Student: The target is phosphohistidine phosphatase from Saganbacteria.

Target sequence: MERALYLIQHGEAADEKTDPARPLTQKGREDVAETARFIREAGAEIDEVWYSTKLRARQTAEIIAKTLKLKYSFEKGCLNPNDPVASVADMINHGDKNIAIVGHLPFLAKLASFLLTGVDYKEVVKFKQGGVVSLRKKGGNWGLDESRSFPVQ

Starting nanobody: QVQLVESGGGSVQAGGSLRLSCAASGRTISTYSVAWFRQAPGKERENVAVILSSDGSTYYAESVKGRFTISRDNAKNTVYLQMNSLKPEDTAVYYCAAIRVDLIGGDLARLYKYWGQGTQVTVSS

Backbone model:
């Protein structure tokens, strides 16, 4: 069964010294909205959005969910920047949902590497703030889905 | 969608140079991350160099650093691999590959979607 996974780095957020909660900047919101429109138009199928406990991740997830009219969004305590990836990968691999994960580097880069190669220390994919790297599981193996990854040039 | 055609392969003596070309058609190559791979007889296909679509950053396998240079000419819709100081162990079929995701490289040939047909490089001692 083909499975889809959308890994989304939160949009640009306020500097901690300016606002300790680090909400999205206006630019961050605009970038995320552009990404959300892109994956909507690309026909992304998302059953659930998972987001970290950080405000910037929640705000990013809200824009994604609103734009795609998604009903199910969940805060997860296991998606913070330096959290281990193996248990999250296991949840993904044993589930049957198409998931969007809104989070941070290095977590997202390590998760992508783990799913694509079996190890989390070998950097494989470059993320952009407010962008999406899309993965698709075919025949038991995760691969990249360029048609639903953004930005592209 | 994008079609890739390699050229510039051939035979050269050790210490010599060759420049491989990967000409793209159907799409603008600058929107792709492009990599060169090589495969010697009986060996796994291995990554040689990568140029990213986003900022043109380049990455090289350790075995070719300082000797090979990947570059892109957007006006010609072509990616090049300049190979200097060639050694017999560089003998292989060289392939270009592309995808519209920024890959940092490594041994991940299976992640690239579009491939050329390959061009033979033979380095004699």
């Amino acid at each position: 069964m083909e499975r889809a996974l959308y890994l989304i780095q939160h949009g640009e957020a306020a500097d901690e010294k300016t606002d300790p909660a680090r909400p999205l900047t206006q630019k961050g919101r605009e970038d995320v909205a552009e990404t959300a429109r892109f994956i909507r138009e690309a026909g992304a199928e998302i059953d659930e959005v998972w987001y970290s406990t950080k405000l910037r991740a929640r705000q990013t997830a809200e824009i994604i969910a609103k734009t795609l009219k998604l009903k199910y969004s969940f805060e997860k305590g296991c998606l913070n920047p330096n959290d281990p990836v193996a248990s999250v990968a296991d949840m993904i691999n044993h589930g049957d949902k198409n998931i969007a994960i809104v989070g941070h580097l290095p977590f997202l880069a390590k998760l992508a590497s783990f799913l694509l190669t079996g190890v989390d220390y070998k950097e494989v994919v470059k993320f952009k703030q407010g962008g999406v790297v899309s993965l698709r599981k075919k025949g038991g193996n995760w691969g990249l889905d360029e048609s639903r990854s953004f930005p592209v040039q | 969608q994008v079609q890739l055609v390699e050229s510039g392969g051939g035979s050269v003596q050790a210490g010599g140079s060759l420049r491989l070309s990967c000409a793209a058609s159907g799409r603008t190559i600058s929107t792709y991350s492009v990599a060169w791979f090589r495969q010697a007889p009986g060996k796994e296909r291995e990554n040689v160099a990568v140029i990213l679509s986003s900022d043109g950053s380049t990455y090289y396998a350790e075995s070719v650093k300082g000797r090979f240079t990947i570059s892109r000419d957007n006006a010609k819709n072509t990616v090049y691999l300049q190979m200097n100081s060639l050694k017999p162990e560089d003998t292989a079929v060289y392939y270009c590959a592309a995808i519209r995701v920024d890959l940092i490289g490594g041994d991940l040939a299976r992640l690239y979607k579009y491939w050329g047909q390959g061009t033979q490089v033979t380095v004699s001692s």

All structures and outcomes here are computed predictions, not measurements.

With each chain numbered sequentially, what does the binder's Val101Asn/Tyr114Lys do?

Tutor: Both sit in CDR3. Val101 rests against target Leu144 and Glu146, and Tyr114 hydrogen-bonds to that glutamate. The variant ranks far lower than the start, which remains the parent sequence. No reliable pose emerges, but losing both nonpolar packing and a hydrogen bond may explain the drop.

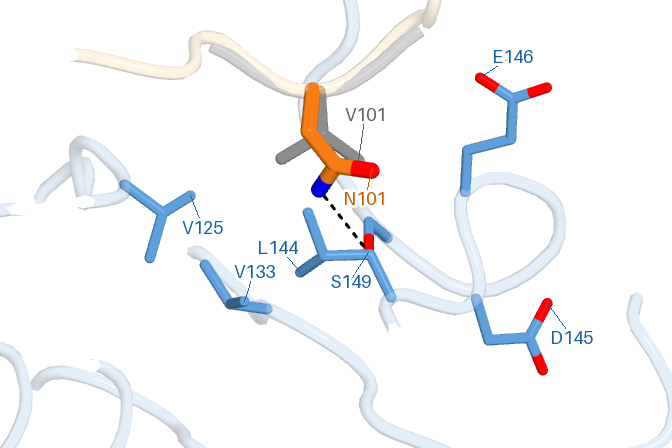
Val101Asn is shown with the old side chain gray, the new one orange, and target residues including Leu144 and Glu146 blue. Here and below, any dashes link polar atoms that lie close in one sampled model; the text follows the consensus of the predictions, so the two can differ.

Student: What about Tyr32Ile/Tyr114Phe?

Tutor: Tyr32 in CDR1 only grazes target Glu146, Tyr114's partner. This pair underperforms in silico, and its placement is uncertain. Phenylalanine lacks the hydrogen-bonding hydroxyl, a plausible cost, though either replacement could be responsible.

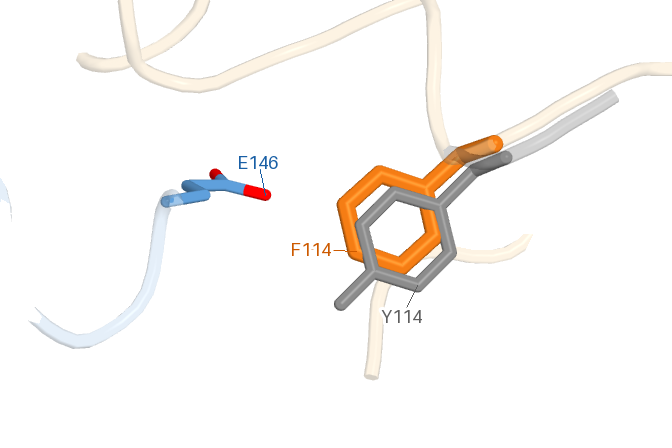
Tyr114Phe is shown beside target Glu146.

Student: And Asp102Met/Leu103Ile?

Tutor: In CDR3, Asp102 pairs backbone to backbone with target Lys126, while Leu103 touches target Leu144. The predicted loss is large, leaving no dependable contacts. Isoleucine branches closer to the backbone than leucine, which might disturb this stretch.

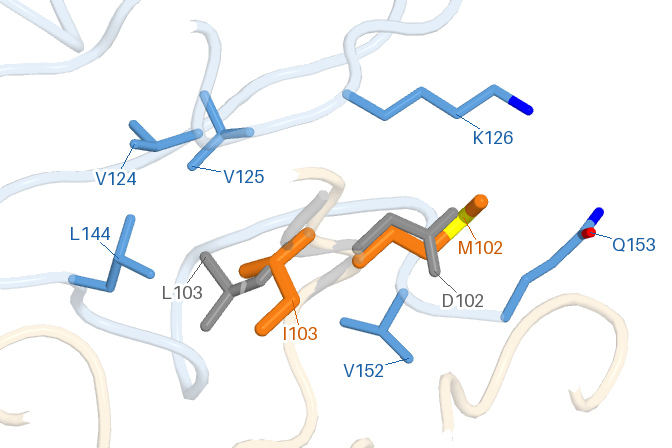
Asp102Met/Leu103Ile appears with target Val124, Lys126 and Leu144.

Student: How does Thr31Asn/Ile104Val fare?

Tutor: Thr31 in CDR1 has no consistent partner. Ile104 in CDR3 lies against target Glu123 and Lys126 and shares a backbone hydrogen bond with target Val124. The ranking is essentially unchanged, so the parent sequence stays. Asn31 also lacks a steady partner, and Val104 loses only the Glu123 contact, which suggests that contact is dispensable.

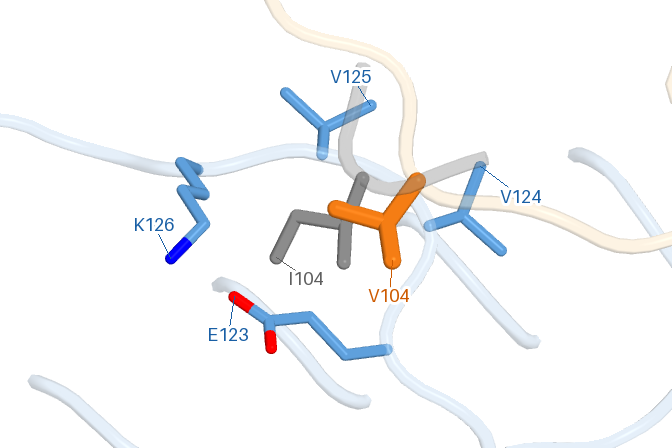
Ile104Val is shown along target Glu123 through Lys126.

Student: What happens with Leu103Met/Leu108Met?

Tutor: Leu103 meets target Leu144, and Leu108, also in CDR3, meets target Thr117 and Val124. The change is expected to reduce affinity. The new contacts are unclear, but flexible methionines may hold the loop's shape less well.

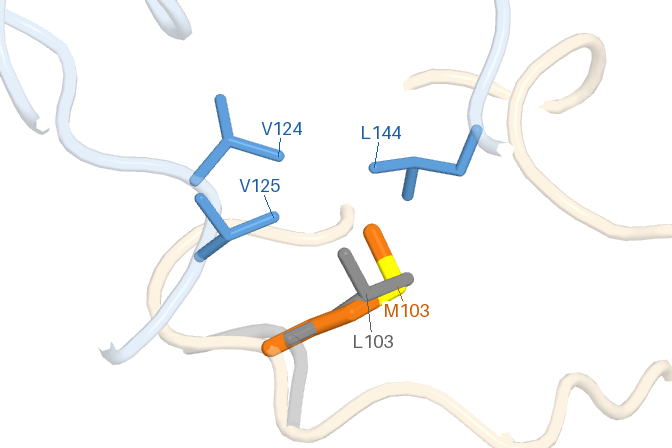
Leu103Met appears with target Val124, Val125 and Leu144.

Student: And Ile99Leu/Arg110Leu?

Tutor: Within CDR3, Ile99 touches target Leu144 and Glu146, and Arg110 hydrogen-bonds to the backbone of target Leu116 and Trp142. The modelled interface deteriorates sharply, with no trustworthy pose. A leucine side chain cannot donate arginine's hydrogen bonds, which probably contributes.

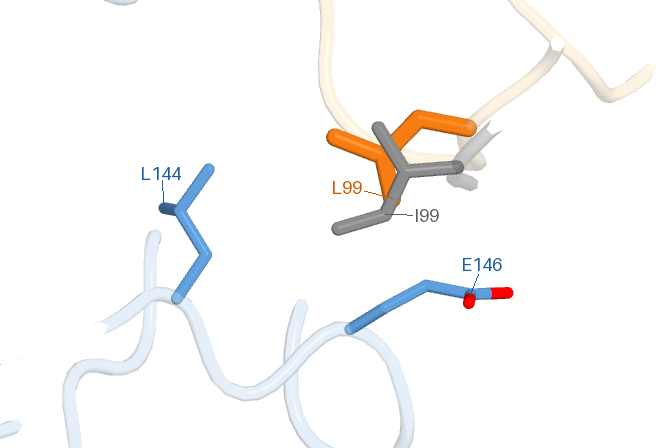
Ile99Leu is shown with target Leu144 and Glu146.

Student: What does Leu108Phe/Tyr114Pro do?

Tutor: Leu108 sits against target Thr117 and Val124, and Tyr114 bonds to target Glu146. This trial ranks far lower and cannot be placed reliably. Proline removes the phenol ring and restricts the backbone, while phenylalanine adds bulk; either might unsettle the loop.

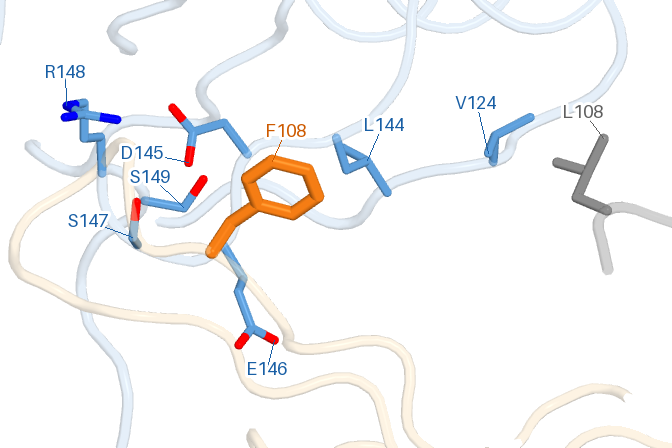
Leu108Phe is overlaid on the parent pose, with target residues including Val124 and Leu144.

Student: How about Arg100Ile/Leu108Tyr?

Tutor: Arg100 in CDR3 touches target Glu146 and Val152, with a backbone hydrogen bond to the glutamate, while Leu108 covers target Thr117 and Val124. The result is a predicted loss. With the geometry unresolved, a poorly fitting ring at 108 is just one possible cause.

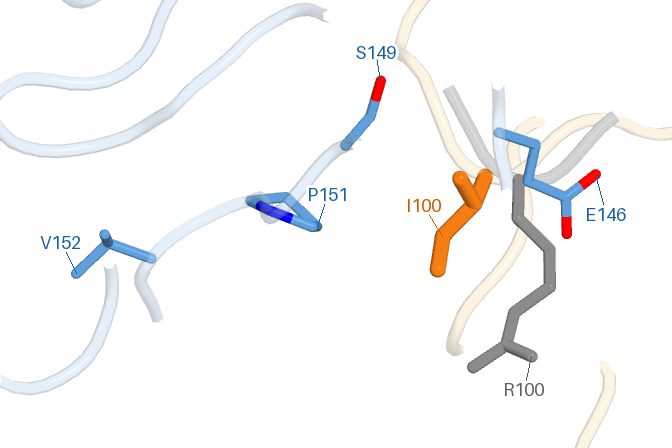
Arg100Ile appears with target Glu146, Ser149, Pro151 and Val152.

Student: And Asp102Trp/Leu108His?

Tutor: Asp102 bonds to the backbone of target Lys126, and Leu108 meets target Thr117 and Val124. The variant underperforms heavily in silico, without a convincing pose. Tryptophan could crowd the backbone pairing, and polar histidine may suit the target's valine poorly.

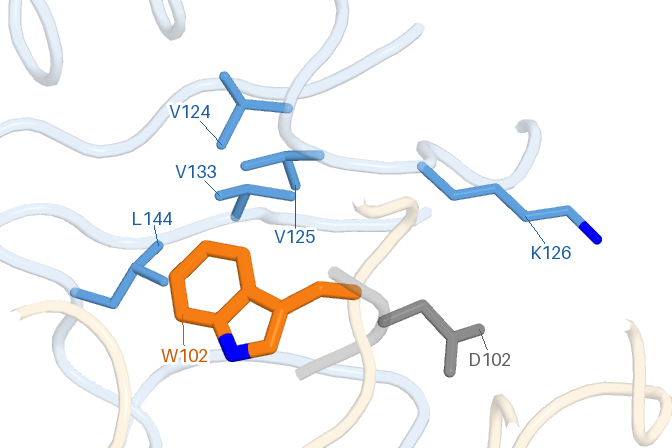
Asp102Trp is overlaid on the parent pose, with target Val124, Val125 and Lys126.

Student: What comes of Arg100Lys/Leu103Asn?

Tutor: Arg100 lies along target Glu146 and Val152, and Leu103 against target Leu144. The pair is expected to reduce affinity greatly, and its contacts are uncertain. Lysine preserves the charge, so suspicion falls more on the lost hydrophobic leucine, though nothing isolates it.

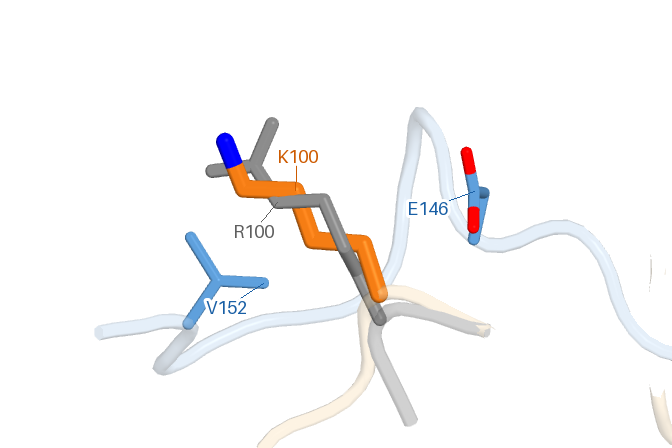
Arg100Lys is overlaid on the parent pose beside target Glu146 and Val152.

Student: What about Val101Ile/Gly105Phe?

Tutor: Val101 touches target Leu144 and Glu146, while Gly105 in CDR3 brushes target Val124. This variant ranks higher and becomes the parent sequence. Ile101 keeps both partners and reaches target Ser149, whereas Phe105 finds no lasting contact. Binder Arg100 takes over from Lys113 in forming a salt bridge to target Glu146, and binder Leu103 now meets target Val124. Isoleucine's extra carbon may fill space better, but Phe105 could also help by shaping the loop.

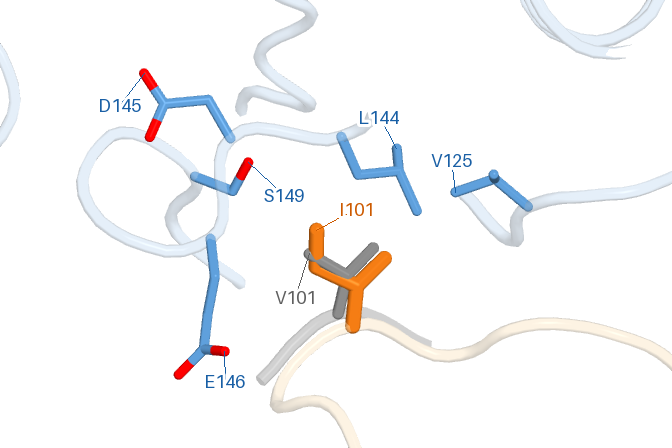
Val101Ile is shown with target Leu144, Glu146 and Ser149.

Student: On that parent sequence, what does Arg100Asn/Tyr114Trp do?

Tutor: Both original residues lean on target Glu146, Arg100 with its salt bridge. A large predicted loss follows, with no dependable pose. Neutral asparagine cannot pair charges with the glutamate, and tryptophan may be too bulky beside it.

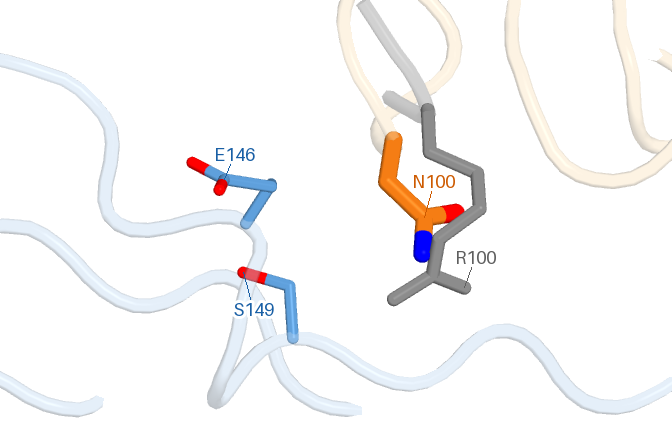
Arg100Asn appears with target Glu146 and Ser149.

Student: And Leu103Tyr/Ile104Leu?

Tutor: Leu103 spans target Val124 and Leu144. Ile104 touches target Glu123, Val124 and Lys126, keeping its backbone bond to the valine. The modelled interface deteriorates severely, and the new arrangement is unclear. Tyrosine might not fit the nonpolar space at 103, although the altered branching at 104 could also matter.

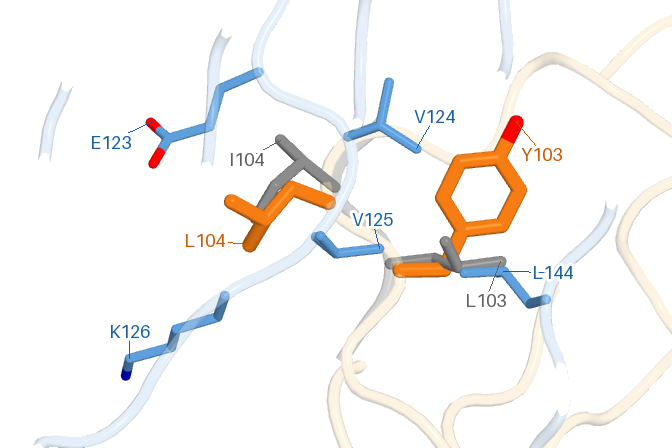
Leu103Tyr/Ile104Leu is shown with target Glu123 through Lys126 and Leu144.

Student: How does Ile99Asn/Lys113Asn fare?

Tutor: Ile99 contacts target Leu144 and Glu146, while Lys113 in CDR3 now only skims that glutamate. The trial ranks far lower. Both asparagines touch Glu146, but binder positions 99 and 103 lose Leu144. Binder Ile101 trades target Glu146 for Pro151, and Leu103 gains target Val125. Reduced hydrophobic cover over Leu144 is a likely cost.

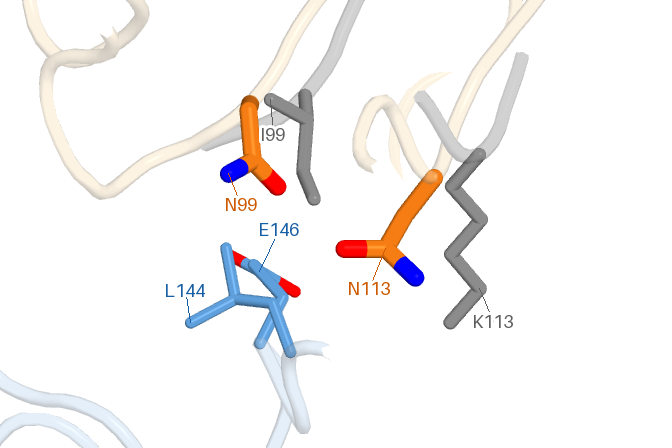
Ile99Asn/Lys113Asn appears with target Leu144 and Glu146.

Student: What happens with Ile99Trp/Leu111Phe?

Tutor: Ile99 meets target Leu144 and Glu146, and Leu111 in CDR3 meets target Leu116 and Leu144. The predicted loss is again large. No placement is reliable, but two bigger rings may overfill the space around Leu144.

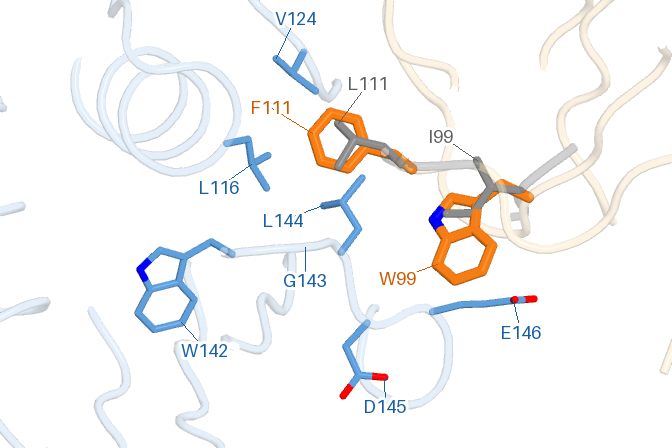
Ile99Trp/Leu111Phe is shown with target Leu116, Trp142, Leu144 and Glu146.

Student: And Ser54Gln/Ile99Leu?

Tutor: Ser54 in CDR2 lightly touches target Lys126, and Ile99 rests on target Leu144 and Glu146. The pair underperforms in silico. Gln54 just grazes target Lys128 and Gln153, while Leu99 keeps Glu146 but loses Leu144. Asn99 lost that contact too, suggesting that shape matters here as well as hydrophobicity.

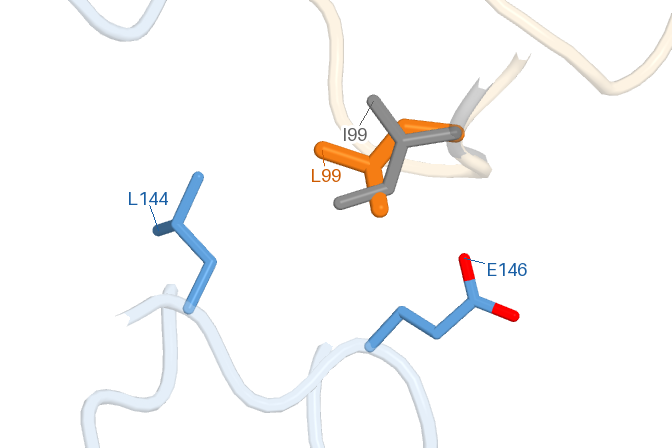
Ile99Leu appears beside target Leu144 and Glu146.

Student: How about Tyr32Lys/Tyr114Trp?

Tutor: Tyr32 brushes target Glu146, and Tyr114 lies against it. These replacements are expected to reduce affinity greatly, and the pose is unresolved. Both trials containing Trp114 fall steeply, hinting at a poor fit, though each carries another replacement.

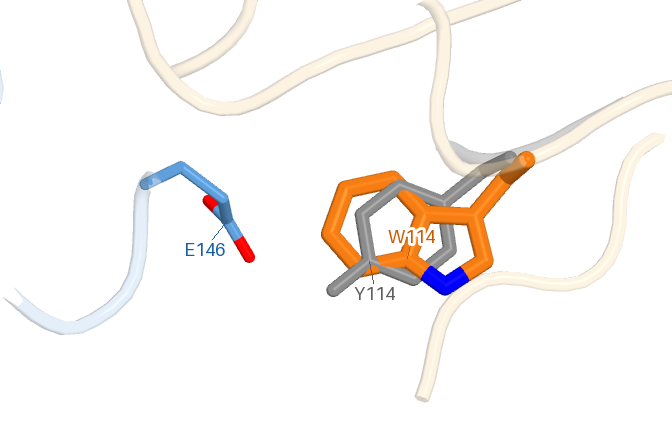
Tyr114Trp is shown beside target Glu146.

Student: What does Ile104Tyr/Leu108Ile do?

Tutor: Ile104 touches target Glu123, Val124 and Lys126, and Leu108 touches that same valine. The variant outperforms the parent sequence by a wide margin in silico and replaces it. Tyr104 retains those contacts and the backbone bond, and adds target Val125. Ile108 stays on Val124. Binder Leu103 also reaches Val125, and binder Ser54 hydrogen-bonds to Lys126, although Arg100 loses its salt bridge. The broad ring may cover this target loop better, but the two replacements' effects cannot be separated.

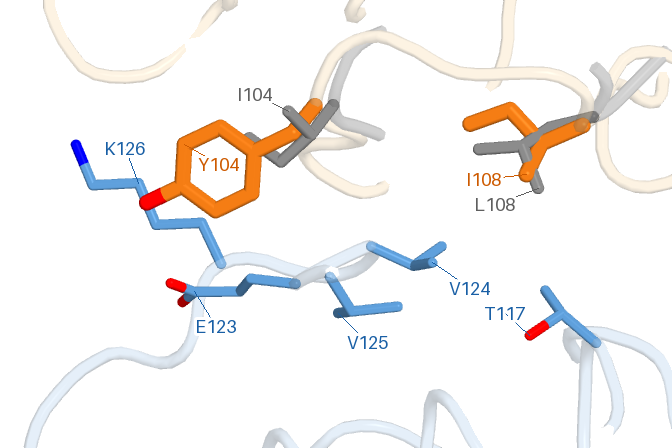
Ile104Tyr/Leu108Ile appears with target Thr117 and Glu123 through Lys126.

Student: Which design is best overall?

Tutor: The one carrying Val101Ile/Ile104Tyr/Gly105Phe/Leu108Ile. It ranks far higher than the start, and its interface is predicted with confidence.

Final sequence: QVQLVESGGGSVQAGGSLRLSCAASGRTISTYSVAWFRQAPGKERENVAVILSSDGSTYYAESVKGRFTISRDNAKNTVYLQMNSLKPEDTAVYYCAAIRIDLYFGDIARLYKYWGQGTQVTVSS

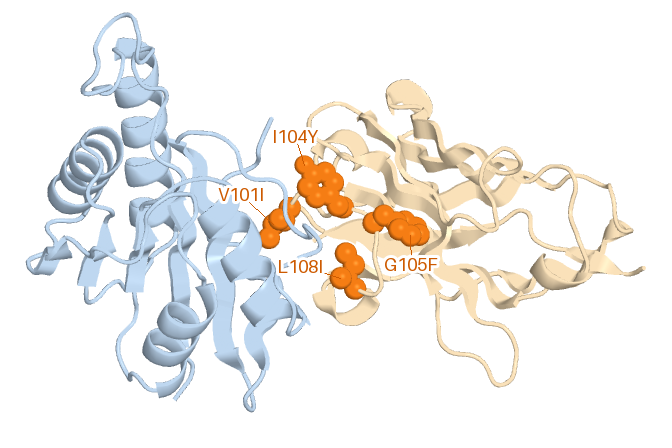
The whole final complex shows the target in pale blue and the binder in pale orange, with side chains that differ from the start as orange spheres.

Student: So what does this target want from a binder?

Tutor: The predictions favor a CDR3 that combines backbone pairing with closely fitted nonpolar side chains. Binder positions 102 and 104 hydrogen-bond to the backbone of target Lys126 and Val124. Binder Ile99, Ile101, Leu103 and Leu111 surround target Leu144, while Tyr104 and Ile108 cover target Val124.

They also favor keeping the polar contacts: binder Arg100 and Tyr114 at target Glu146, binder Arg110 at the backbone of target Leu116 and Trp142, and binder Ser54 and Asp55 at target Lys126, where the aspartate forms a salt bridge.

Every trial changes two residues, so rules for single positions remain inferences. Still, the predictions argue against asparagine at binder positions 99, 101 and 103, aromatic rings at 99, 102, 103, 108 and 111, and replacing Arg100, Arg110 or Tyr114. They favor branched aliphatic side chains around target Leu144, with room for an aromatic ring at binder position 104.